Target, an aminoglycoside-2''-adenylyltransferase from Lachnospiraceae: MLTELHEKVLLKICMLLHDSGKDVCWGLIGSTSFALQGMDYEPHDIDIQTDEATAYILGELLKEYEVQPVTFSCNEKIRSHFGKFLVDGMEVEVMGDIQKKPADEWENIIPLDTLLDYVDWNGYQVPVLKLSYEAEAYRKLGRLEKAEQLERFSRERQLQIWGRINDNKATRIQ

Starting minibinder, 63 residues: SSSSLTEEGRKLIKKIKRESGSLLSFLSETLDFYEEMSDDDWEAMKDLGEEIAKKEGIKVNFR

Here is the predicted structure of the unmutated complex.
């Protein structure tokens, strides 16, 4: 369940990206994404994954809120075009072309547009990362209980959708 | 070959079997393409889904 502040900040981000007129590729990750997808979460920040170009576009759109400018950041486990912002008291983090190093080799960048689902929210088609992909990421980090939570929720939701489609096909006989 | 299945349906079945697909990946793949499936394709997917669920020890009704 999003707080009023959280909704206002997310709406601002959606408006800024939509109104930019630019070809952007982004998706919500983490607890905000889980909450929008129907999981019982109460997020207190906003985490956004993007391609490289969109990270810098969003960094300019949020410039007045900048805590840490979007720049290439790399440590032993994670690298990305990373930026941090404080938008009306809400922490927002941006990670462009994020890569992890699970076995001492940097993973390849996967085209983000192949990893997105969309949620109808306040008049926007809000992009979110597929829960199956996030679950796999948690497994790579050794967080198996979290991965299993995401997998179970995703499976149950997908089975419900599957059942509705199957019911529709049965009623359209003829 | 299954003459009642579409080419796309056969390709998807082969892909899922080749990748040793989990139940989650099976659900994702079939939900991405269900609008393009014939009725025979969809029935074959129910059979495949039951097989995958059984291998994972998950009780699911695809019927």
């Amino acid at each position: 369940m999003l707080t009023e502040l959280h909704e206002k900040v997310l709406l601002k981000i959606c408006m800024l990206l939509h109104d930019s007129g630019k070809d952007v590729c982004w998706g919500l990750i983490g607890s905000t994404s889980f909450a929008l997808q129907g999981m019982d979460y109460e997020p207190h920040d906003i985490d956004i994954q993007t391609d490289e170009a969109t990270a810098y576009i969003l960094g300019e759109l949020l410039k007045e809120y900048e805590v840490q400018p979007v720049t290439f950041s790399c440590n032993e486990k994670i690298r990305s075009h990373f930026g941090k912002f404080l938008v009306d008291g809400m922490e927002v983090e941006v990670m462009g072309d994020i890569q992890k190093k699970p076995a001492d080799e940097w993973e390849n960048i996967i085209p983000l547009d192949t990893l997105l689902d969309y949620v109808d929210w306040n008049g926007y088609q809000v992009p979110v990362l597929k829960l199956s992909y996030e679950a796999e990421a948690y497994r790579k980090l050794g967080r198996l209980e979290k991965a299993e939570q995401l997998e179970r929720f995703s499976r149950e939701r997908q089975l419900q959708i599957w059942g509705r489609i199957n019911d529709n096909k049965a009623t359209r006989i003829q | 070959s299954s003459s009642s299945l579409t080419e796309e349906g056969r390709k998807l079945i082969k892909k899922i079997k080749r990748e040793s697909g989990s139940l989650l990946s099976f659900l994702s793949e079939t939900l991405d393409f269900y609008e393009e499936m014939s009725d025979d394709d969809w029935e074959a997917m129910k059979d495949l889904g039951e097989e995958i669920a059984k291998k994972e020890g998950i009780k699911v009704n695809f019927r």

The site lay along a helical stretch of the target, from E151 to K169, where the nonpolar L159, I161, W162 and I165 sat among polar and charged side chains. The starting binder covered it with helix 2, helix 3 and the C-terminal loop, all of which converged on target W162. Each candidate was compared with the template, meaning the best design up to that point. All structures and binding effects, however plausible, were computed rather than measured.

## Candidate 1

K to H at position 46 was tried, and modelled binding rose. The helix 3 lysine had rested against target W162 and hydrogen-bonded to N166. Histidine kept both contacts and added a hydrogen bond to W162, which may explain the gain. Elsewhere in the binder, D39 gained a salt bridge to target K169, M45 met W162, and T30 traded its hydrogen bond to W162 for packing. This design became the template.

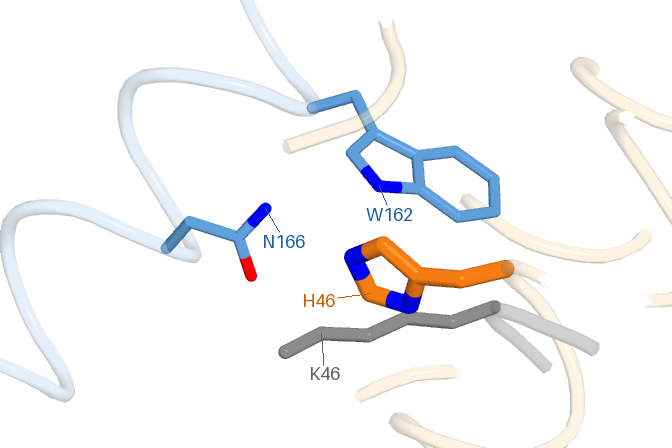
K to H at position 46, with the old side chain in gray, the new one in orange, and target W162 and N166 in blue. In every panel, a dashed line is a polar contact in that particular model; the discussion ignores those that don't recur across predictions.

## Candidate 2

With W to H at position 42, M to Q at 45 and I to Y at 58, predicted association deteriorated sharply. Binder W42 had spanned target W162, I165, N166 and K169, while M45 touched W162 and I58 touched R155. The variant could not be placed reliably, so lost nonpolar surface on helix 3 was only a possible cause.

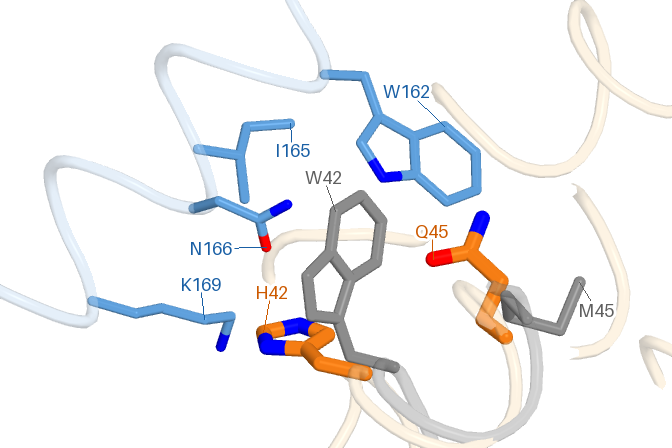
W to H at position 42 and M to Q at 45, overlaid on the template's pose, with target W162, I165, N166 and K169.

## Candidate 3

Carrying W to Y at position 42 and H to Y at 46, the binder formed a far weaker computed interaction than the template. Both original residues had packed against target W162 and hydrogen-bonded to N166. No dependable arrangement emerged, suggesting that polar aromatic rings were not interchangeable across this pair.

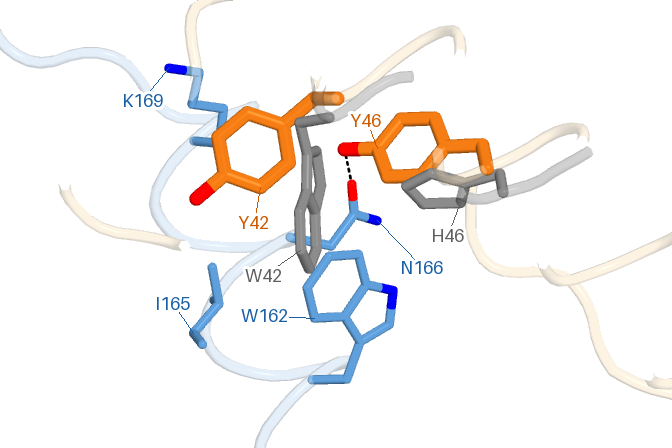
W to Y at position 42 and H to Y at 46, with target W162, I165, N166 and K169.

## Candidate 4

If tested, L to H at position 23, L to T at 31 and D to E at 39 were expected to finish far behind the template. Binder L23 had leaned on target R155, L31 had covered Q158, I161 and W162, and D39 had paired with K169. The new contacts were unresolved, and no single mutation could be blamed.

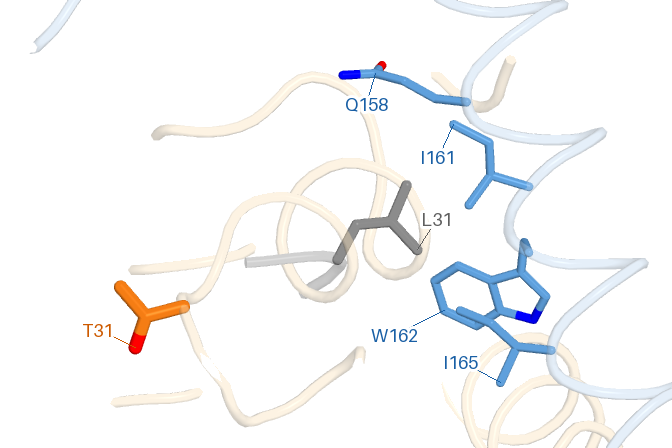
L to T at position 31, overlaid on the template's pose, with target Q158, I161, W162 and I165.

## Candidate 5

R to K at position 18, H to L at 46 and I to L at 58 were expected to weaken binding greatly. Binder R18, in helix 1, had made no lasting contact, and I58 had touched target R155. The variant's placement was uncertain, but a leucine side chain could not reproduce the hydrogen bonds from H46 to target W162 and N166.

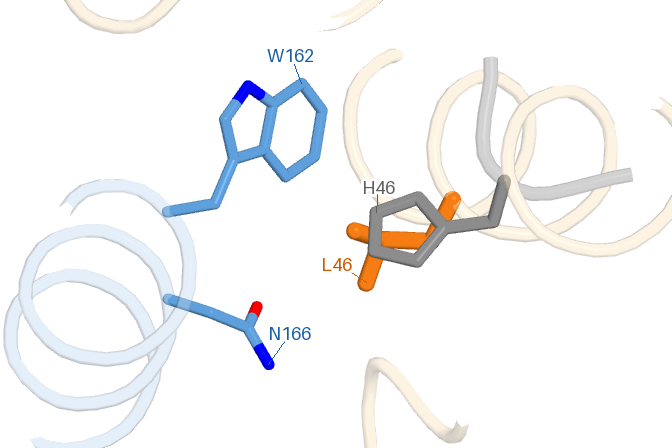
H to L at position 46, with target W162 and N166.

## Candidate 6

T to R at position 30 made predicted binding much weaker. The helix 2 threonine had sat against target W162, and this mutation alone left no credible bound structure. A long, charged side chain probably fitted poorly among the residues crowding that ring.

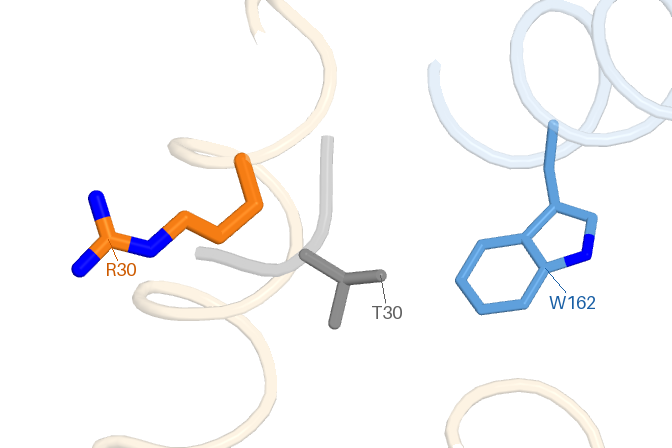
T to R at position 30, overlaid on the template's pose, with target W162.

## Candidate 7

L to E at position 27 and I to E at 58 were tried, and modelled binding dropped steeply. Both binder residues had touched target R155, with L27 also reaching Q158, L159 and W162. Although glutamate can pair with arginine, no convincing complex resulted, perhaps because burying a charge at position 27 was costly.

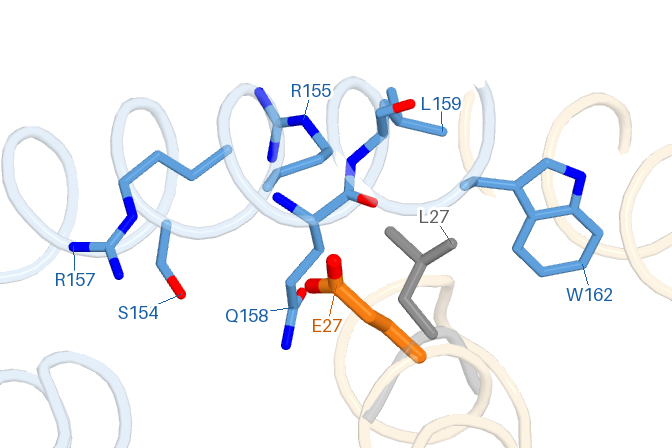
L to E at position 27, overlaid on the template's pose, with target residues including R155, Q158, L159 and W162.

## Candidate 8

With D to R at position 39, computed association deteriorated severely. The helix 3 aspartate had formed a salt bridge with target K169. The arginine's contacts could not be established, but reversing the charge plausibly turned attraction into repulsion.

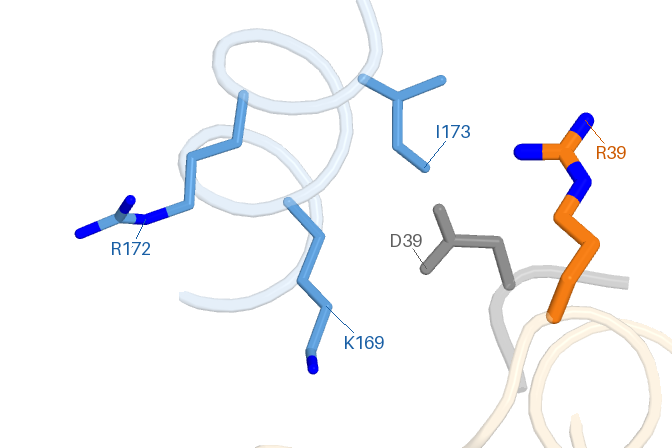
D to R at position 39, with target K169, R172 and I173.

## Candidate 9

Carrying L to H at position 31 and D to E at 39, the binder formed a much weaker predicted interaction than the template, with no well-defined geometry. Histidine brought polarity where leucine had met target I161 and W162, and glutamate lengthened the partner of target K169. Either could have contributed.

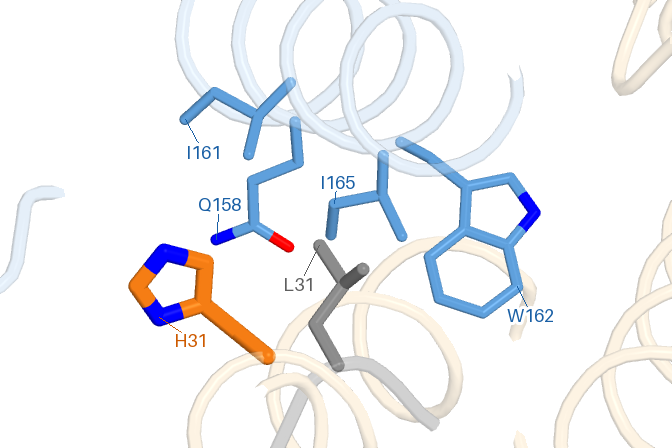
L to H at position 31, with target Q158, I161, W162 and I165.

## Candidate 10

If tested, T to A at position 30 and L to Q at 31 were expected to trail the template by a wide margin. Both helix 2 residues had bordered target W162. The model settled on no binding mode, possibly because a smaller residue and a more polar one covered the ring less well.

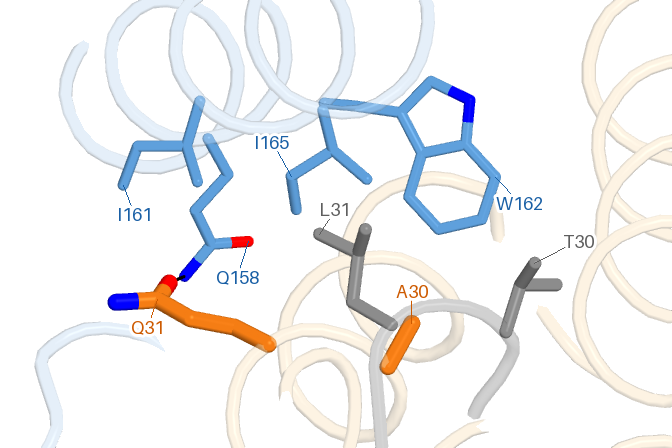
T to A at position 30 and L to Q at 31, with target Q158, I161, W162 and I165.

## Candidate 11

F to L at position 26 and W to Y at 42 were expected to weaken binding substantially. The original rings had met target W162 from helices 2 and 3, respectively. Shrinking both may have loosened that enclosure, though no trustworthy structure was available to confirm it.

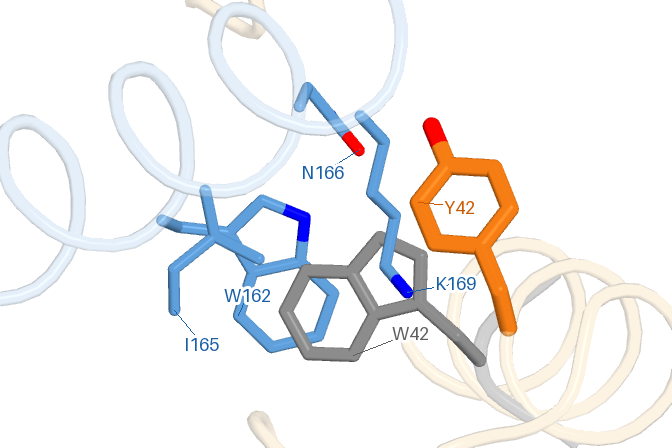
W to Y at position 42, overlaid on the template's pose, with target W162, I165, N166 and K169.

## Candidate 12

L to R at position 24, S to T at 28 and H to Y at 46 made computed binding far weaker. Binder L24 had lain against target S132, E151, S154 and R155, while S28 only grazed Q158. The new contacts were undetermined. Positive charge near target R155 or the loss of binder H46 could each have been responsible.

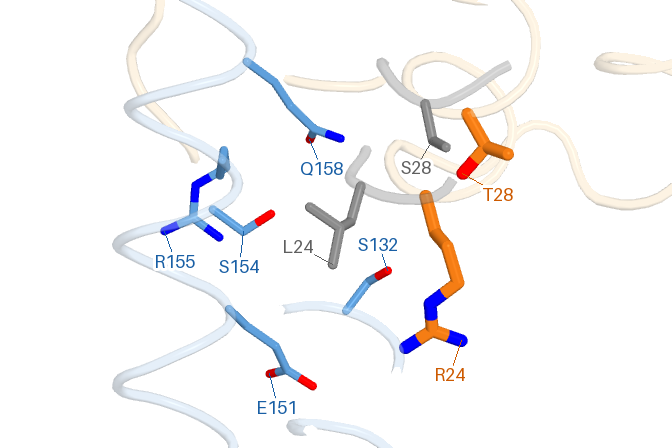
L to R at position 24 and S to T at 28, overlaid on the template's pose, with target S132, E151, S154, R155 and Q158.

## Candidate 13

L to S at position 31 and R to T at 63 were tried, and modelled binding fell heavily. The binder's terminal R63 had only brushed target N166, so losing the packing of L31 against Q158, I161 and W162 seemed the likelier cause, although the variant had no clear bound position.

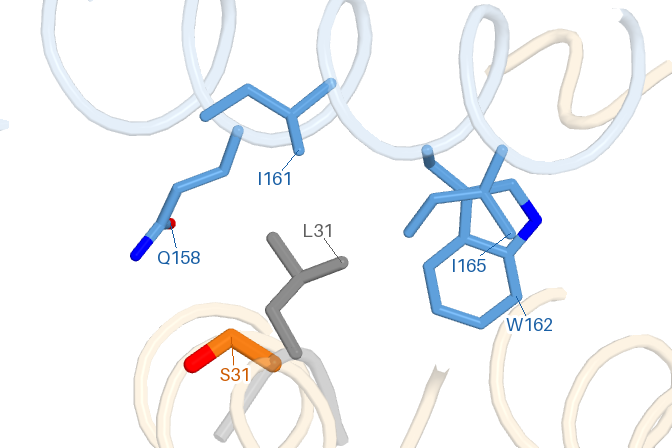
L to S at position 31, overlaid on the template's pose, with target Q158, I161, W162 and I165.

## Candidate 14

With L to H at position 27 and M to A at 45, predicted association worsened greatly. Both binder residues had supplied nonpolar surface to target W162, and L27 also to L159. The complex was too uncertain to interpret, but a polar ring and a lone methyl group probably replaced that surface poorly.

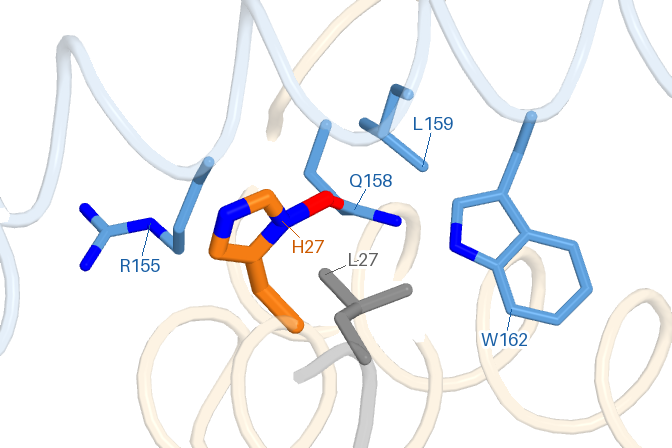
L to H at position 27, with target R155, Q158, L159 and W162.

## Candidate 15

Carrying S to D at position 28 and V to I at 60, the binder formed a stronger predicted interaction than the template. Where the helix 2 serine had scarcely reached target Q158, aspartate hydrogen-bonded to S132 and Q158 and lay against K130. In the binder's loop, I60 kept valine's contact with target L159, while I58 eased away from R155. The new polar contacts offered a likely explanation, although neither mutation was tried alone. Both joined H46 in the template.

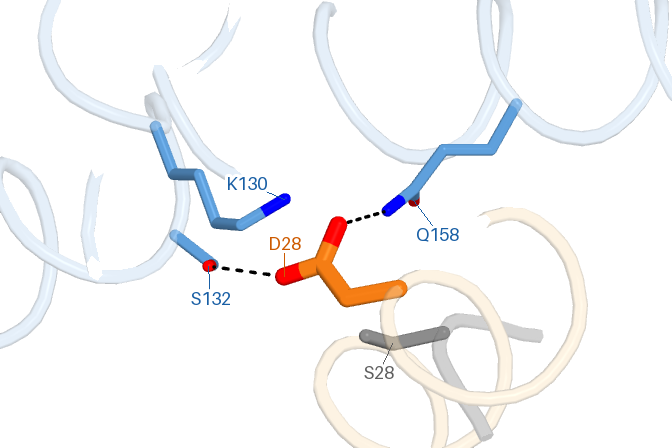
S to D at position 28, with target K130, S132 and Q158.

## Candidate 16

If tested, L to Y at position 31 was expected to fall far behind the template. Leucine had fitted against target Q158, I161 and W162, and tyrosine gave no reliable complex. The position seemed to need leucine's shape and nonpolar character, consistent with the earlier combinations containing threonine, histidine, glutamine or serine there.

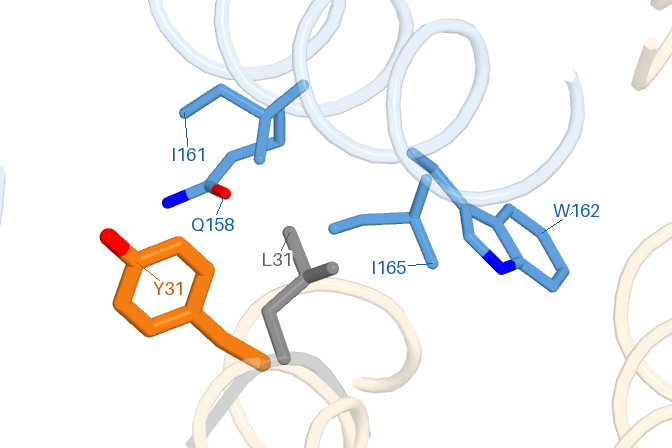
L to Y at position 31, with target Q158, I161, W162 and I165.

## Candidate 17

S to N at position 4, I to L at 58 and F to L at 62 were expected to improve binding. All lay in binder loops, and position 4 made no persistent contact before or after. L58 restored packing against target R155. L62 gave up phenylalanine's contact with target L159, kept the W162 packing and the backbone hydrogen bond to N166, and added a backbone hydrogen bond to W162. Either leucine may have helped seat the loop, and all three mutations were retained.

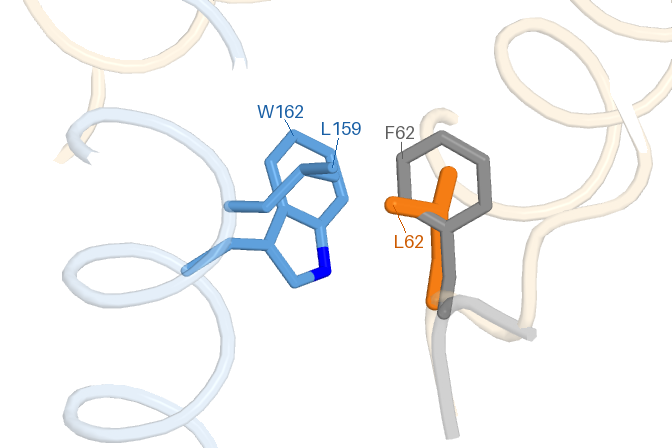
F to L at position 62, with target L159 and W162.

## Resulting design and site preferences

Candidate 17 was the best design overall, with predicted binding far better than at the start. It carried N4, D28, H46, L58, I60 and L62.

Final sequence: SSSNLTEEGRKLIKKIKRESGSLLSFLDETLDFYEEMSDDDWEAMHDLGEEIAKKEGLKINLR

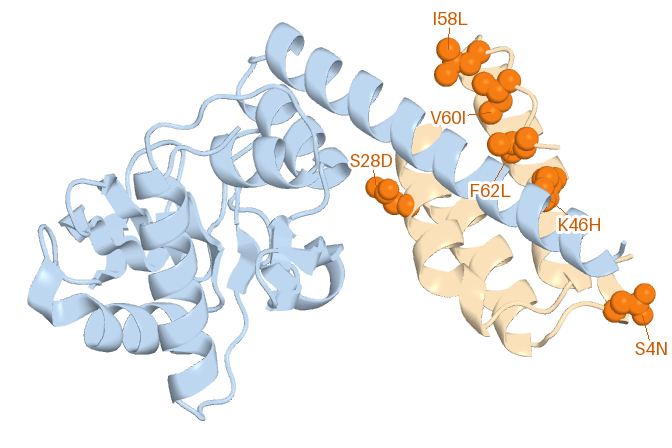
The final complex, with the target in pale blue, the binder in pale orange and side chains that differ from the start as orange spheres.

The predictions favored a binder that enclosed target W162, here with F26, L27, T30, L31, W42, M45, H46 and L62. On helix 2, this meant leucines at 27 and 31 and a compact residue at 30. On helix 3, it meant tryptophan at 42 and histidine at 46, rings that both packed against W162 and hydrogen-bonded to target N166. Binder leucines 23, 24 and 58 covered target R155, Y34 lay against I165 and K169, and the backbone at 62 supplied further hydrogen bonds.

Acidic binder residues suited the rim, where D39 paired with target K169 and D28 hydrogen-bonded to S132 and Q158. Binder D32 paired with target K130, though it also sat near the like charge of D117.

The predictions most clearly disfavored arginine at binder position 30 or 39 and tyrosine at 31, each tried alone. On evidence from combined mutations only, they also argued against polar or charged replacements for the interface leucines of helix 2, and against exchanging W42 or H46.